# Fitting an antibody to a MerR-type helix-turn-helix protein

This site asks a binder to handle two kinds of chemistry at once. One part offers small hydrophobic side chains, a tryptophan and exposed backbone, while the other is a helix lined with charged and polar groups that are already well served by water. The target is an HTH merR-type domain-containing protein from Pseudomonadota, and the binder is an antibody Fv. All structures and binding changes described here are computational predictions, not experimental observations.

Target sequence: MTTLEELLRVHERLTTVHVERWVARGLLRPSADGQDWVFEPVDVARARLLADLTGDLGFDEEAVETVVDLLDQVHTLRRQLHQLGLAIGQQPTQTREAIAVALKDLRER

Starting design: VH: QVQLVQSGAEVKKPGASVKVSCKASGYTFKHEQMHWVRQAPGQGLEWMGYILAAFDYTKYNEKFKGKATMTSDTSASTAYMELSSLRSDDTAVYYCARVLNPGGGGMAYWGQGTTVTVSS VL: DIVMTQSPSTLSASVGDRVTITCKASQSVLIKLAWYQQKPGKAPKLLISDAFDLQSGVPSRFSGSGSGTEFTLTISSLQPDDFATYFCQQYRKLPWTFGQGTKLEIK

Co-folded model of the target and the binder:
């Protein structure tokens, strides 16, 4: 559980202005505890990434947004693949074997 | 139990202005984006923009820049949208909506809508 | 702006039918797409987010699929409560844009 003050000490390039702007634009999505924001470890990691992209790599806002969109898509697709794997695992063995054969055929093409 | 309650219907003449309110409850108002969407009679939906009250941050659809002004009163948990220099093609239902997630996820919570009618 | 095009514009179906509504984007929206249901005089209701994540309280007969530029909403066994207008919406790029709508009518 990390407060805004604690977050600002995590990376030399983090400022209140940057964090607030990222939150307002949805690039950083902390939870709330009453009137304060709470930054979970995933939020801290995202803040470090945003700081690195804008600082060390010199990305403008559009490029940062594109990187964040792509990373969010990777996360969502990985979650969806995991859910699909669980659903397939609940199927009868014959069905799972048919899917495995179909996947093998697609890879060898 | 998230609830968005909008102000009542308005009838205006061309050239006037109108201010629509959206009172929020069931969550920490200033921490969530409040979006505005319009729907002209028999038409689809148009996204107008949003405000994040915590930072008084606004983002407008360019189509409505200069037409719409979004503000908020955090102490009243209320968002406002003012439409200026009204024309007949501003006749529509105006909705406030809160997104599922700040970066998107769709608009999960909607006000009941405010009908604005502009006629001479 | 990303143009969202729905088909069909109007769909007539009977209770118990399986129906499919298509939404096409003029450029990739990844999976940042939502589906809404709207009944006359009411606000839209979010059915599906992220192309296929069913919202809480939405019946399991609704499902979504697709990615990139082509998406579908499917109702597996149509119920009387499902006759309404359906919209897709992209939220990858500002301005966010909606499809034109598909009116689902009783046959």
């Amino acid at each position: 559980m990390t407060t805004l003050e604690e977050l600002l000490r995590v990376h030399e390039r983090l400022t209140t202005v940057h964090v607030e702007r990222w939150v307002a634009r949805g690039l950083l999505r902390p939870s709330a505890d009453g009137q304060d924001w709470v930054f979970e470890p995933v939020d801290v990691a995202r803040a470090r990434l945003l700081a690195d992209l804008t600082g060390d790599l010199g990305f403008d806002e559009e490029a940062v947004e594109t990187v964040v969109d792509l990373l969010d898509q990777v996360h969502t697709l990985r979650r969806q693949l995991h859910q699909l794997g669980l659903a397939i695992g609940q199927q009868p063995t014959q069905t799972r074997e048919a899917i495995a054969v179909a996947l093998k055929d697609l890879r060898e093409r | 139990q998230v609830q968005l309650v909008q102000s009542g219907a308005e009838v205006k003449k061309p050239g006037a202005s109108v201010k629509v309110s959206c009172k929020a409850s069931g969550y920490t108002f200033k921490h969530e984006q409040m979006h505005w969407v319009r729907q002209a009679p028999g038409q689809g939906l148009e996204w107008m923009g949003y405000i994040l009250a915590a930072f008084d941050y606004t983002k407008y659809n360019e189509k409505f820049k200069g037409k719409a002004t979004m503000t908020s009163d955090t102490s009243a948990s209320t968002a406002y949208m003012e439409l200026s220099s009204l024309r007949s093609d501003d006749t529509a239902v105006y909705y406030c909506a809160r997104v599922l997630n700040p970066g998107g996820g769709g608009m999960a919570y909607w006000g009941q809508g405010t009908t604005v009618t502009v006629s001479s | 702006d990303i143009v969202m095009t729905q088909s069909p514009s109007t769909l007539s179906a009977s209770v118990g039918d399986r129906v499919t509504i298509t939404c096409k984007a003029s450029q990739s929206v990844l999976i940042k797409l939502a589906w809404y249901q709207q009944k006359p005089g009411k606000a839209p209701k979010l059915l599906i987010s992220d192309a296929f994540d069913l919202q809480s309280g939405v019946p399991s007969r609704f499902s979504g699929s697709g990615s990139g530029t082509e998406f579908t909403l499917t109702i597996s066994s149509l119920q009387p409560d499902d006759f309404a207008t359906y919209f897709c919406q992209q939220y990858r790029k500002l301005p966010w844009t909606f499809g034109q709508g598909t009116k689902l009518e009783i046959k």

Antibody residues carry H: for the heavy chain or L: for the light chain, and residues without a prefix belong to the target. Numbering is sequential along each chain. Each trial modifies the incumbent, the best design so far, and is compared with it.

## Trial 1: L:I31E

L:Ile31, in CDR-L1, rests against Thr76 on the polar helix. With glutamate in its place, predicted binding drops, and the starting design remains the incumbent.

The variant cannot be placed reliably on the target, so contacts offer no explanation. One possibility is that the carboxylate loses water without gaining a partner in this design.

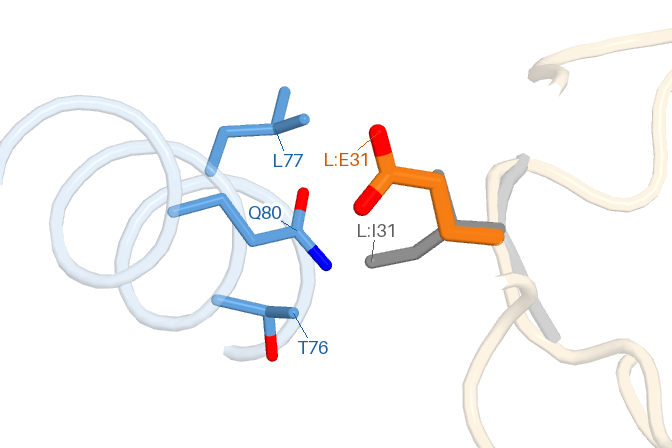
L:I31E overlaid on the incumbent's pose near Thr76, Leu77 and Gln80, with the old side chain gray, the new one orange and target residues blue. The close-ups each come from a single predicted structure, whose polar contacts are dashed; some don't hold up in repeat predictions, and the text doesn't count them.

## Trial 2: H:Y57L

H:Tyr57, in CDR-H2, lies against Ala24. The predicted effect of leucine here is a large reduction in binding, so tyrosine stays.

No dependable structure emerges. A broad, flat ring may cover the helix around a small alanine in a way that branched leucine cannot.

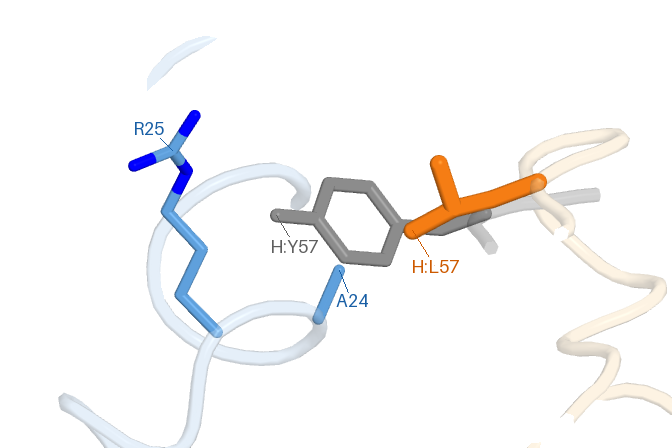
H:Y57L beside Ala24 and Arg25.

## Trial 3: H:T28S and L:I31D

H:Thr28, in CDR-H1, grazes Gly34 and Gln35 and becomes serine, while L:Ile31 on Thr76 becomes aspartate. The prediction is that this is probably a worse binder, and neither mutation is kept.

The binding geometry is uncertain. The result resembles that of trial 1, which puts an acid at the same light-chain position, but the serine could also contribute.

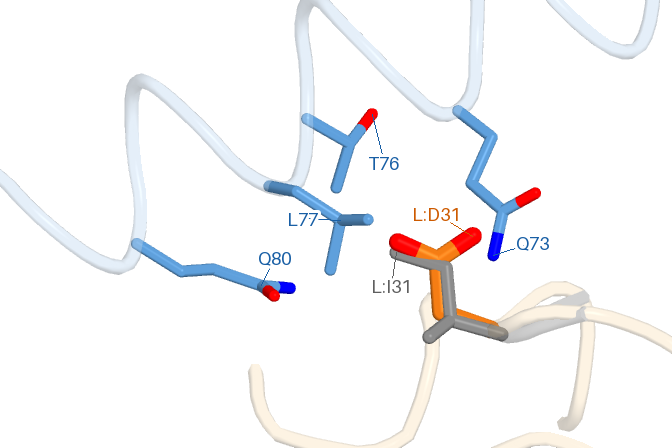
L:I31D overlaid on the incumbent's pose near Gln73, Thr76, Leu77 and Gln80.

## Trial 4: H:E32R and H:F55A

H:Glu32, in CDR-H1, has no lasting target contact and reverses its charge. H:Phe55, in CDR-H2, touches Glu20, Val23 and Trp37 and is cut back to alanine. Binding rises, according to the model, and this variant becomes the incumbent.

H:Arg32 only brushes Ala32, H:Ala55 keeps just the Glu20 contact, and the antibody shifts on the target. H:Thr28 gains a hydrogen bond to Gln35, the H:His31 backbone gains one to Trp37, and H:Pro102 reaches Pro30. In exchange, H:Lys30 loses its hydrogen bond to Gln35, and H:His31 stops packing against Ala32 and Gln35. Removing the ring may let the loops settle differently, but the charge reversal could matter too, so neither mutation alone earns the credit.

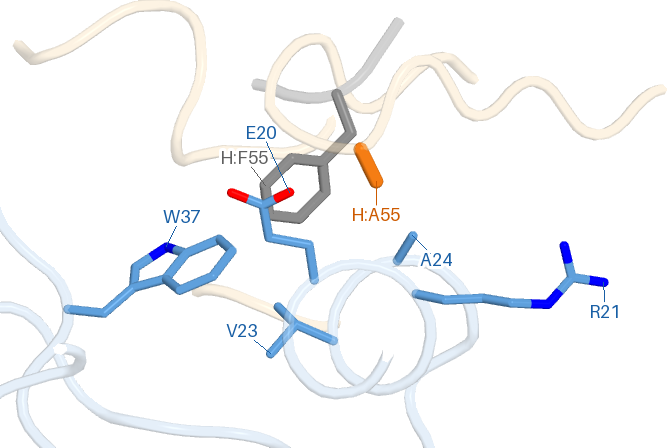
H:F55A with Glu20, Arg21, Val23, Ala24 and Trp37.

## Trial 5: H:H31N

H:His31, in CDR-H1, hydrogen-bonds to the Gln35 backbone, lies against Trp37 and bonds to that residue through its own backbone. Judged against the incumbent, asparagine brings a reduction in predicted binding, so histidine stays.

Asparagine makes all the same contacts, which leaves the loss unexplained. Perhaps an amide covers the tryptophan less fully than an imidazole ring does.

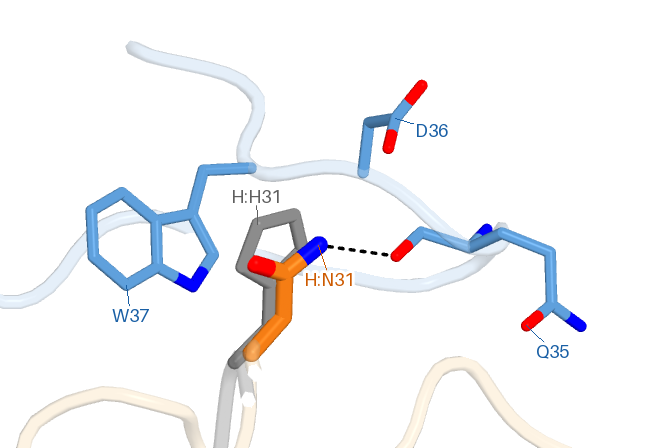
H:H31N beside Gln35, Asp36 and Trp37.

## Trial 6: H:A55V

H:Ala55 touches Glu20, and valine adds two methyl groups. The model marks this as probably a much worse binder, and alanine is retained.

The variant has no reliable placement. Size alone is an incomplete explanation, since the starting design accommodates phenylalanine here. The shifted interface may leave less room, or branching close to the backbone may strain the loop.

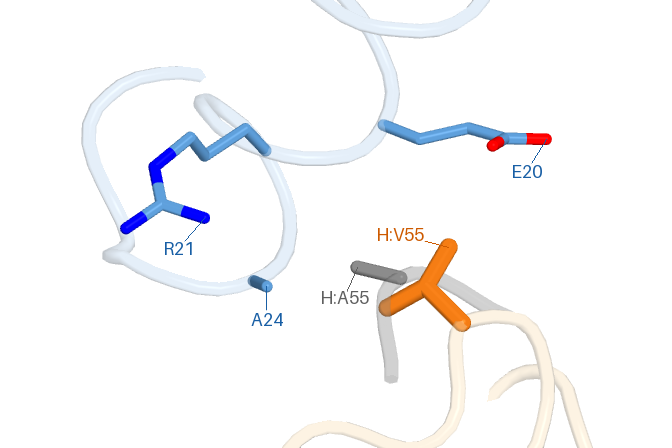
H:A55V near Glu20, Arg21 and Ala24.

## Trial 7: H:Q33I and H:P102F

H:Gln33, in CDR-H1, hydrogen-bonds to the Ala24 backbone. H:Pro102, in CDR-H3, nestles against Pro30, Ser31, Ala32 and Trp37. With isoleucine and phenylalanine in their respective places, predicted binding falls sharply, and the incumbent stands.

The new contacts cannot be trusted, and either mutation could be responsible. Isoleucine has no side-chain hydrogen-bond donor, while phenylalanine adds bulk and removes proline's restraint on the loop.

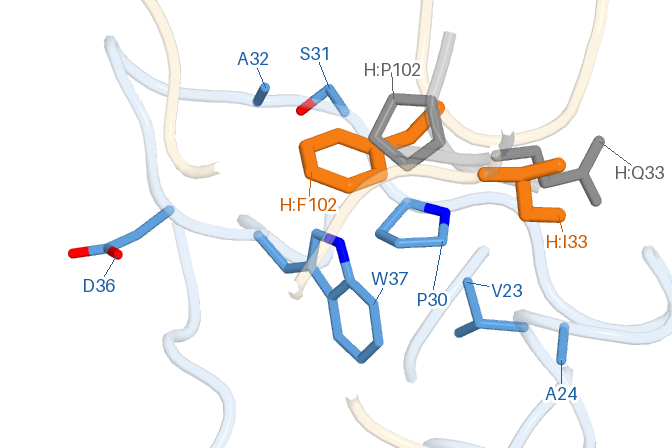
H:P102F and H:Q33I overlaid on the incumbent's pose, with target residues including Ala24, Pro30, Ser31, Ala32 and Trp37.

## Trial 8: H:G103Q

H:Gly103, in CDR-H3, sits just within reach of Val23, Gly26, Leu28 and Arg29. The computed effect of glutamine is a large loss of binding, so glycine remains.

The model finds no convincing arrangement. Glycine may matter because it leaves space or permits an unusual backbone turn: light contact does not imply spare room.

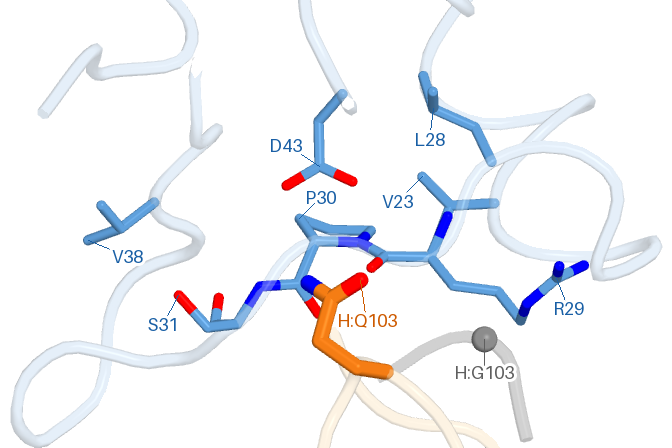
H:G103Q overlaid on the incumbent's pose, with target residues including Val23, Leu28, Arg29 and Pro30.

## Trial 9: L:R92S

L:Arg92, in CDR-L3, forms a salt bridge with Asp69. The serine variant is expected to be a much weaker binder and is set aside.

Serine scarcely reaches Asp69. Elsewhere, L:Leu30 loses its packing against Asp72, while L:Phe52 gains contact with Gln80. The likeliest cost is the salt bridge, which a short, neutral side chain cannot replace.

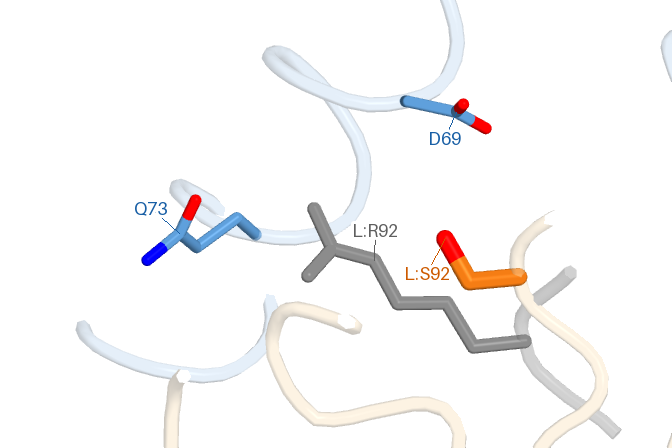
L:R92S beside Asp69 and Gln73.

## Trial 10: H:G103P and L:D53A

H:Gly103, skimming Val23 and the loop around Gly26, becomes proline. L:Asp53, the CDR-L2 salt-bridge partner of Arg79, becomes alanine. Modelled binding drops steeply, and both mutations are discarded.

There is no trustworthy pose to inspect. Proline restricts the backbone, so the result fits the need for glycine suggested by trial 8, but removing the acid may also hurt.

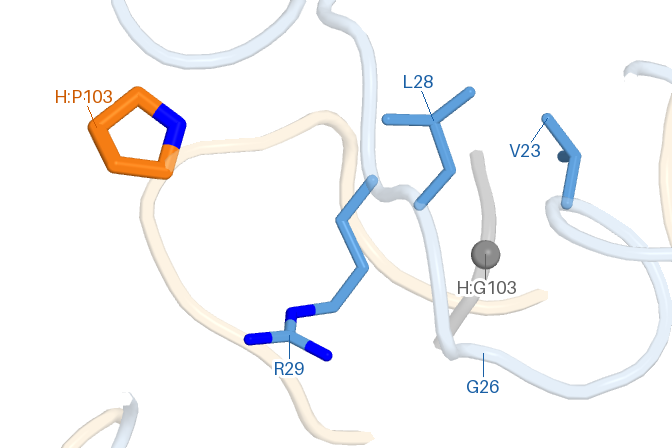
H:G103P overlaid on the incumbent's pose near Val23, Gly26, Leu28 and Arg29.

## Trial 11: H:H31S

H:His31, which engages Trp37 and the Gln35 backbone, now becomes serine. Relative to the incumbent, the effect is a large reduction in predicted binding, and histidine is kept.

This variant's placement is unresolved. Still, the order of histidine, then asparagine, then serine suggests that the position needs enough reach for Gln35 and enough surface for Trp37.

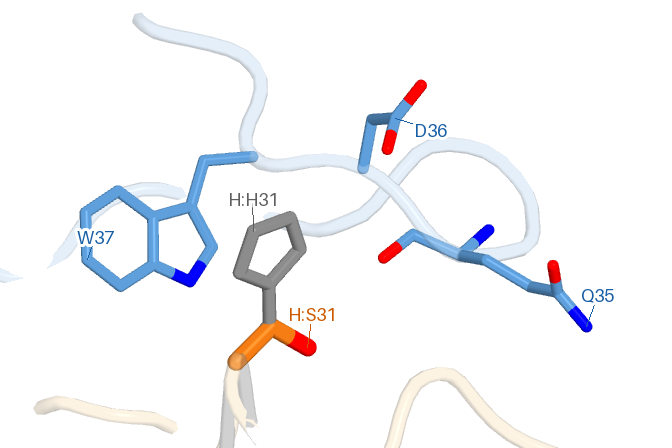
H:H31S overlaid on the incumbent's pose near Gln35, Asp36 and Trp37.

## Trial 12: H:A54L

H:Ala54, in CDR-H2, touches Trp37. By the model's estimate, leucine here probably makes a worse binder, so the incumbent is unchanged.

Leucine contacts both Glu20 and Trp37, but H:Thr28 loses its hydrogen bond to Gln35. The extra bulk may nudge the neighbouring loop out of position, costing more than the added packing returns.

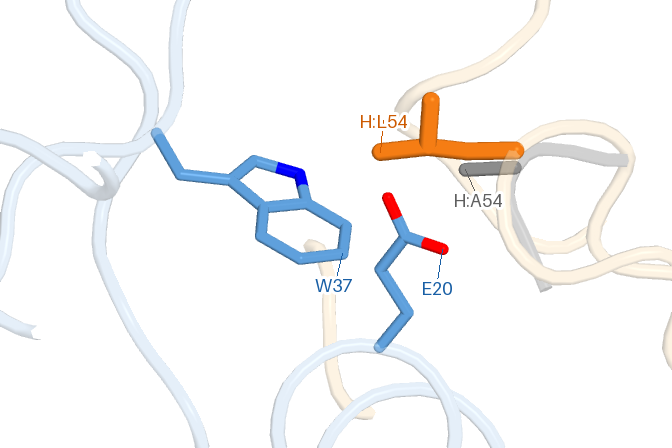
H:A54L with Glu20 and Trp37.

## Trial 13: H:L52F

H:Leu52, in CDR-H2, covers Val23 and Ala24. With phenylalanine there, predicted binding rises, and the mutation joins the incumbent.

The ring keeps both contacts and extends to Trp37, although H:His31 loses its hydrogen bond to the Gln35 backbone. Fuller coverage of the hydrophobic patch plausibly outweighs that loss.

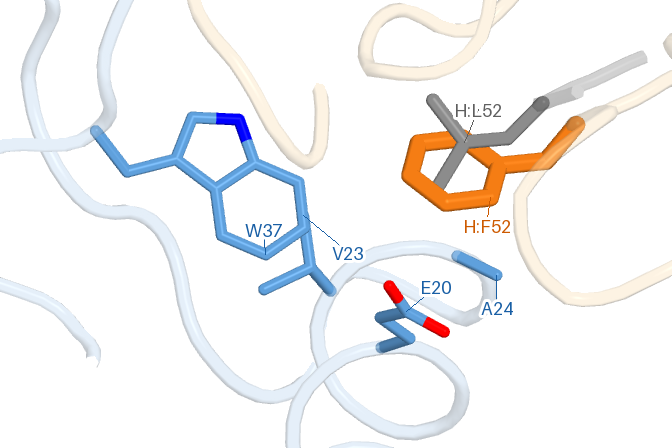
H:L52F with Glu20, Val23, Ala24 and Trp37.

## Trial 14: H:Y50V and L:K93Y

H:Tyr50, in CDR-H2, hydrogen-bonds to the Ala24 backbone and becomes valine. L:Lys93, in CDR-L3, has only glancing contact with Asp69 and becomes tyrosine. Their joint effect is a reduction in computed binding, and neither is carried forward.

H:Val50 makes no sustained contact, and L:Tyr93 remains marginal at Asp69. H:Gln33 gains a hydrogen bond to the Val23 backbone, while H:Tyr57 loses its packing against Arg21. The missing H:Tyr50 hydrogen bond is a plausible cause, though this trial does not isolate it.

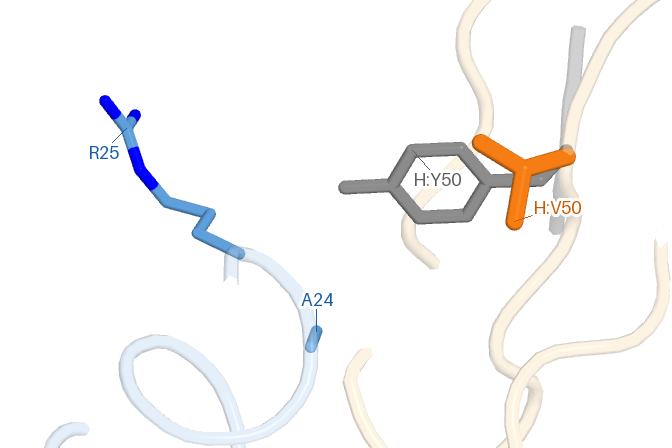
H:Y50V near Ala24 and Arg25.

## Trial 15: L:I31E

L:Ile31 still rests on Thr76, and the mutation from trial 1 is now applied to the current incumbent. The prediction is that this is probably a better binder, and it becomes the incumbent.

Glutamate keeps the Thr76 contact, forms a salt bridge with Arg79 and hydrogen-bonds to Gln80. L:Asp53 gives up its own bridge to Arg79, and H:Thr28 loses a hydrogen bond to the Gln35 backbone. Only the retained heavy-chain mutations distinguish this variant from that of trial 1. The shift in trial 4 may have brought partners within the carboxylate's reach, which would explain why one mutation has opposite outcomes in two backgrounds.

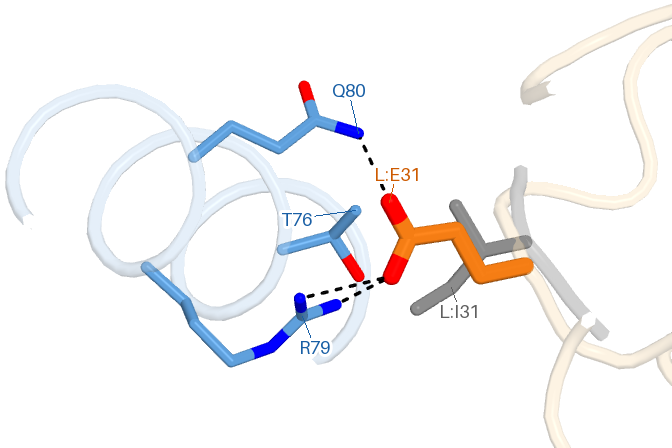
L:I31E with Thr76, Arg79 and Gln80.

## The resulting design

The best design of the series carries H:E32R, H:L52F, H:F55A and L:I31E, and is predicted to bind far better than the start.

Final design: VH: QVQLVQSGAEVKKPGASVKVSCKASGYTFKHRQMHWVRQAPGQGLEWMGYIFAAADYTKYNEKFKGKATMTSDTSASTAYMELSSLRSDDTAVYYCARVLNPGGGGMAYWGQGTTVTVSS VL: DIVMTQSPSTLSASVGDRVTITCKASQSVLEKLAWYQQKPGKAPKLLISDAFDLQSGVPSRFSGSGSGTEFTLTISSLQPDDFATYFCQQYRKLPWTFGQGTKLEIK

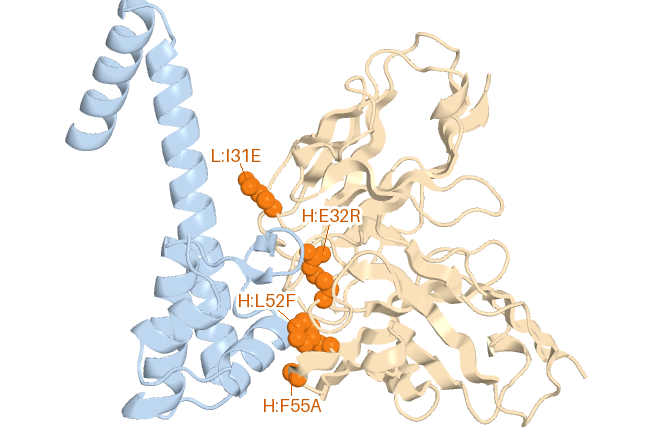
The whole final complex, with the target pale blue, the binder pale orange and the side chains that differ from the start as orange spheres.

## What this target wants from a binder

Around Val23, Ala24 and Trp37, the predictions favor rings at particular positions: H:Phe52 across the patch, H:Tyr57 along the helix and H:His31 against the tryptophan. They also favor keeping H:Gln33 and H:Tyr50 as hydrogen-bond partners for the Ala24 backbone, and H:Pro102 against Pro30 through Ala32, although each of these is changed only alongside another mutation. Small residues are preferred nearby, at H:Ala54, H:Ala55 and H:Gly103.

On the polar helix, the predictions favor complementary charges with enough reach: L:Arg92 for Asp69 and L:Glu31 for Arg79, with L:Lys32 also pairing with Asp72 in the final structure. The preference for L:Glu31 appears only with the retained heavy-chain mutations in place.

They weigh against enlarging the small residues, shrinking H:His31, trading H:Tyr57 for leucine and removing the L:Arg92 salt bridge.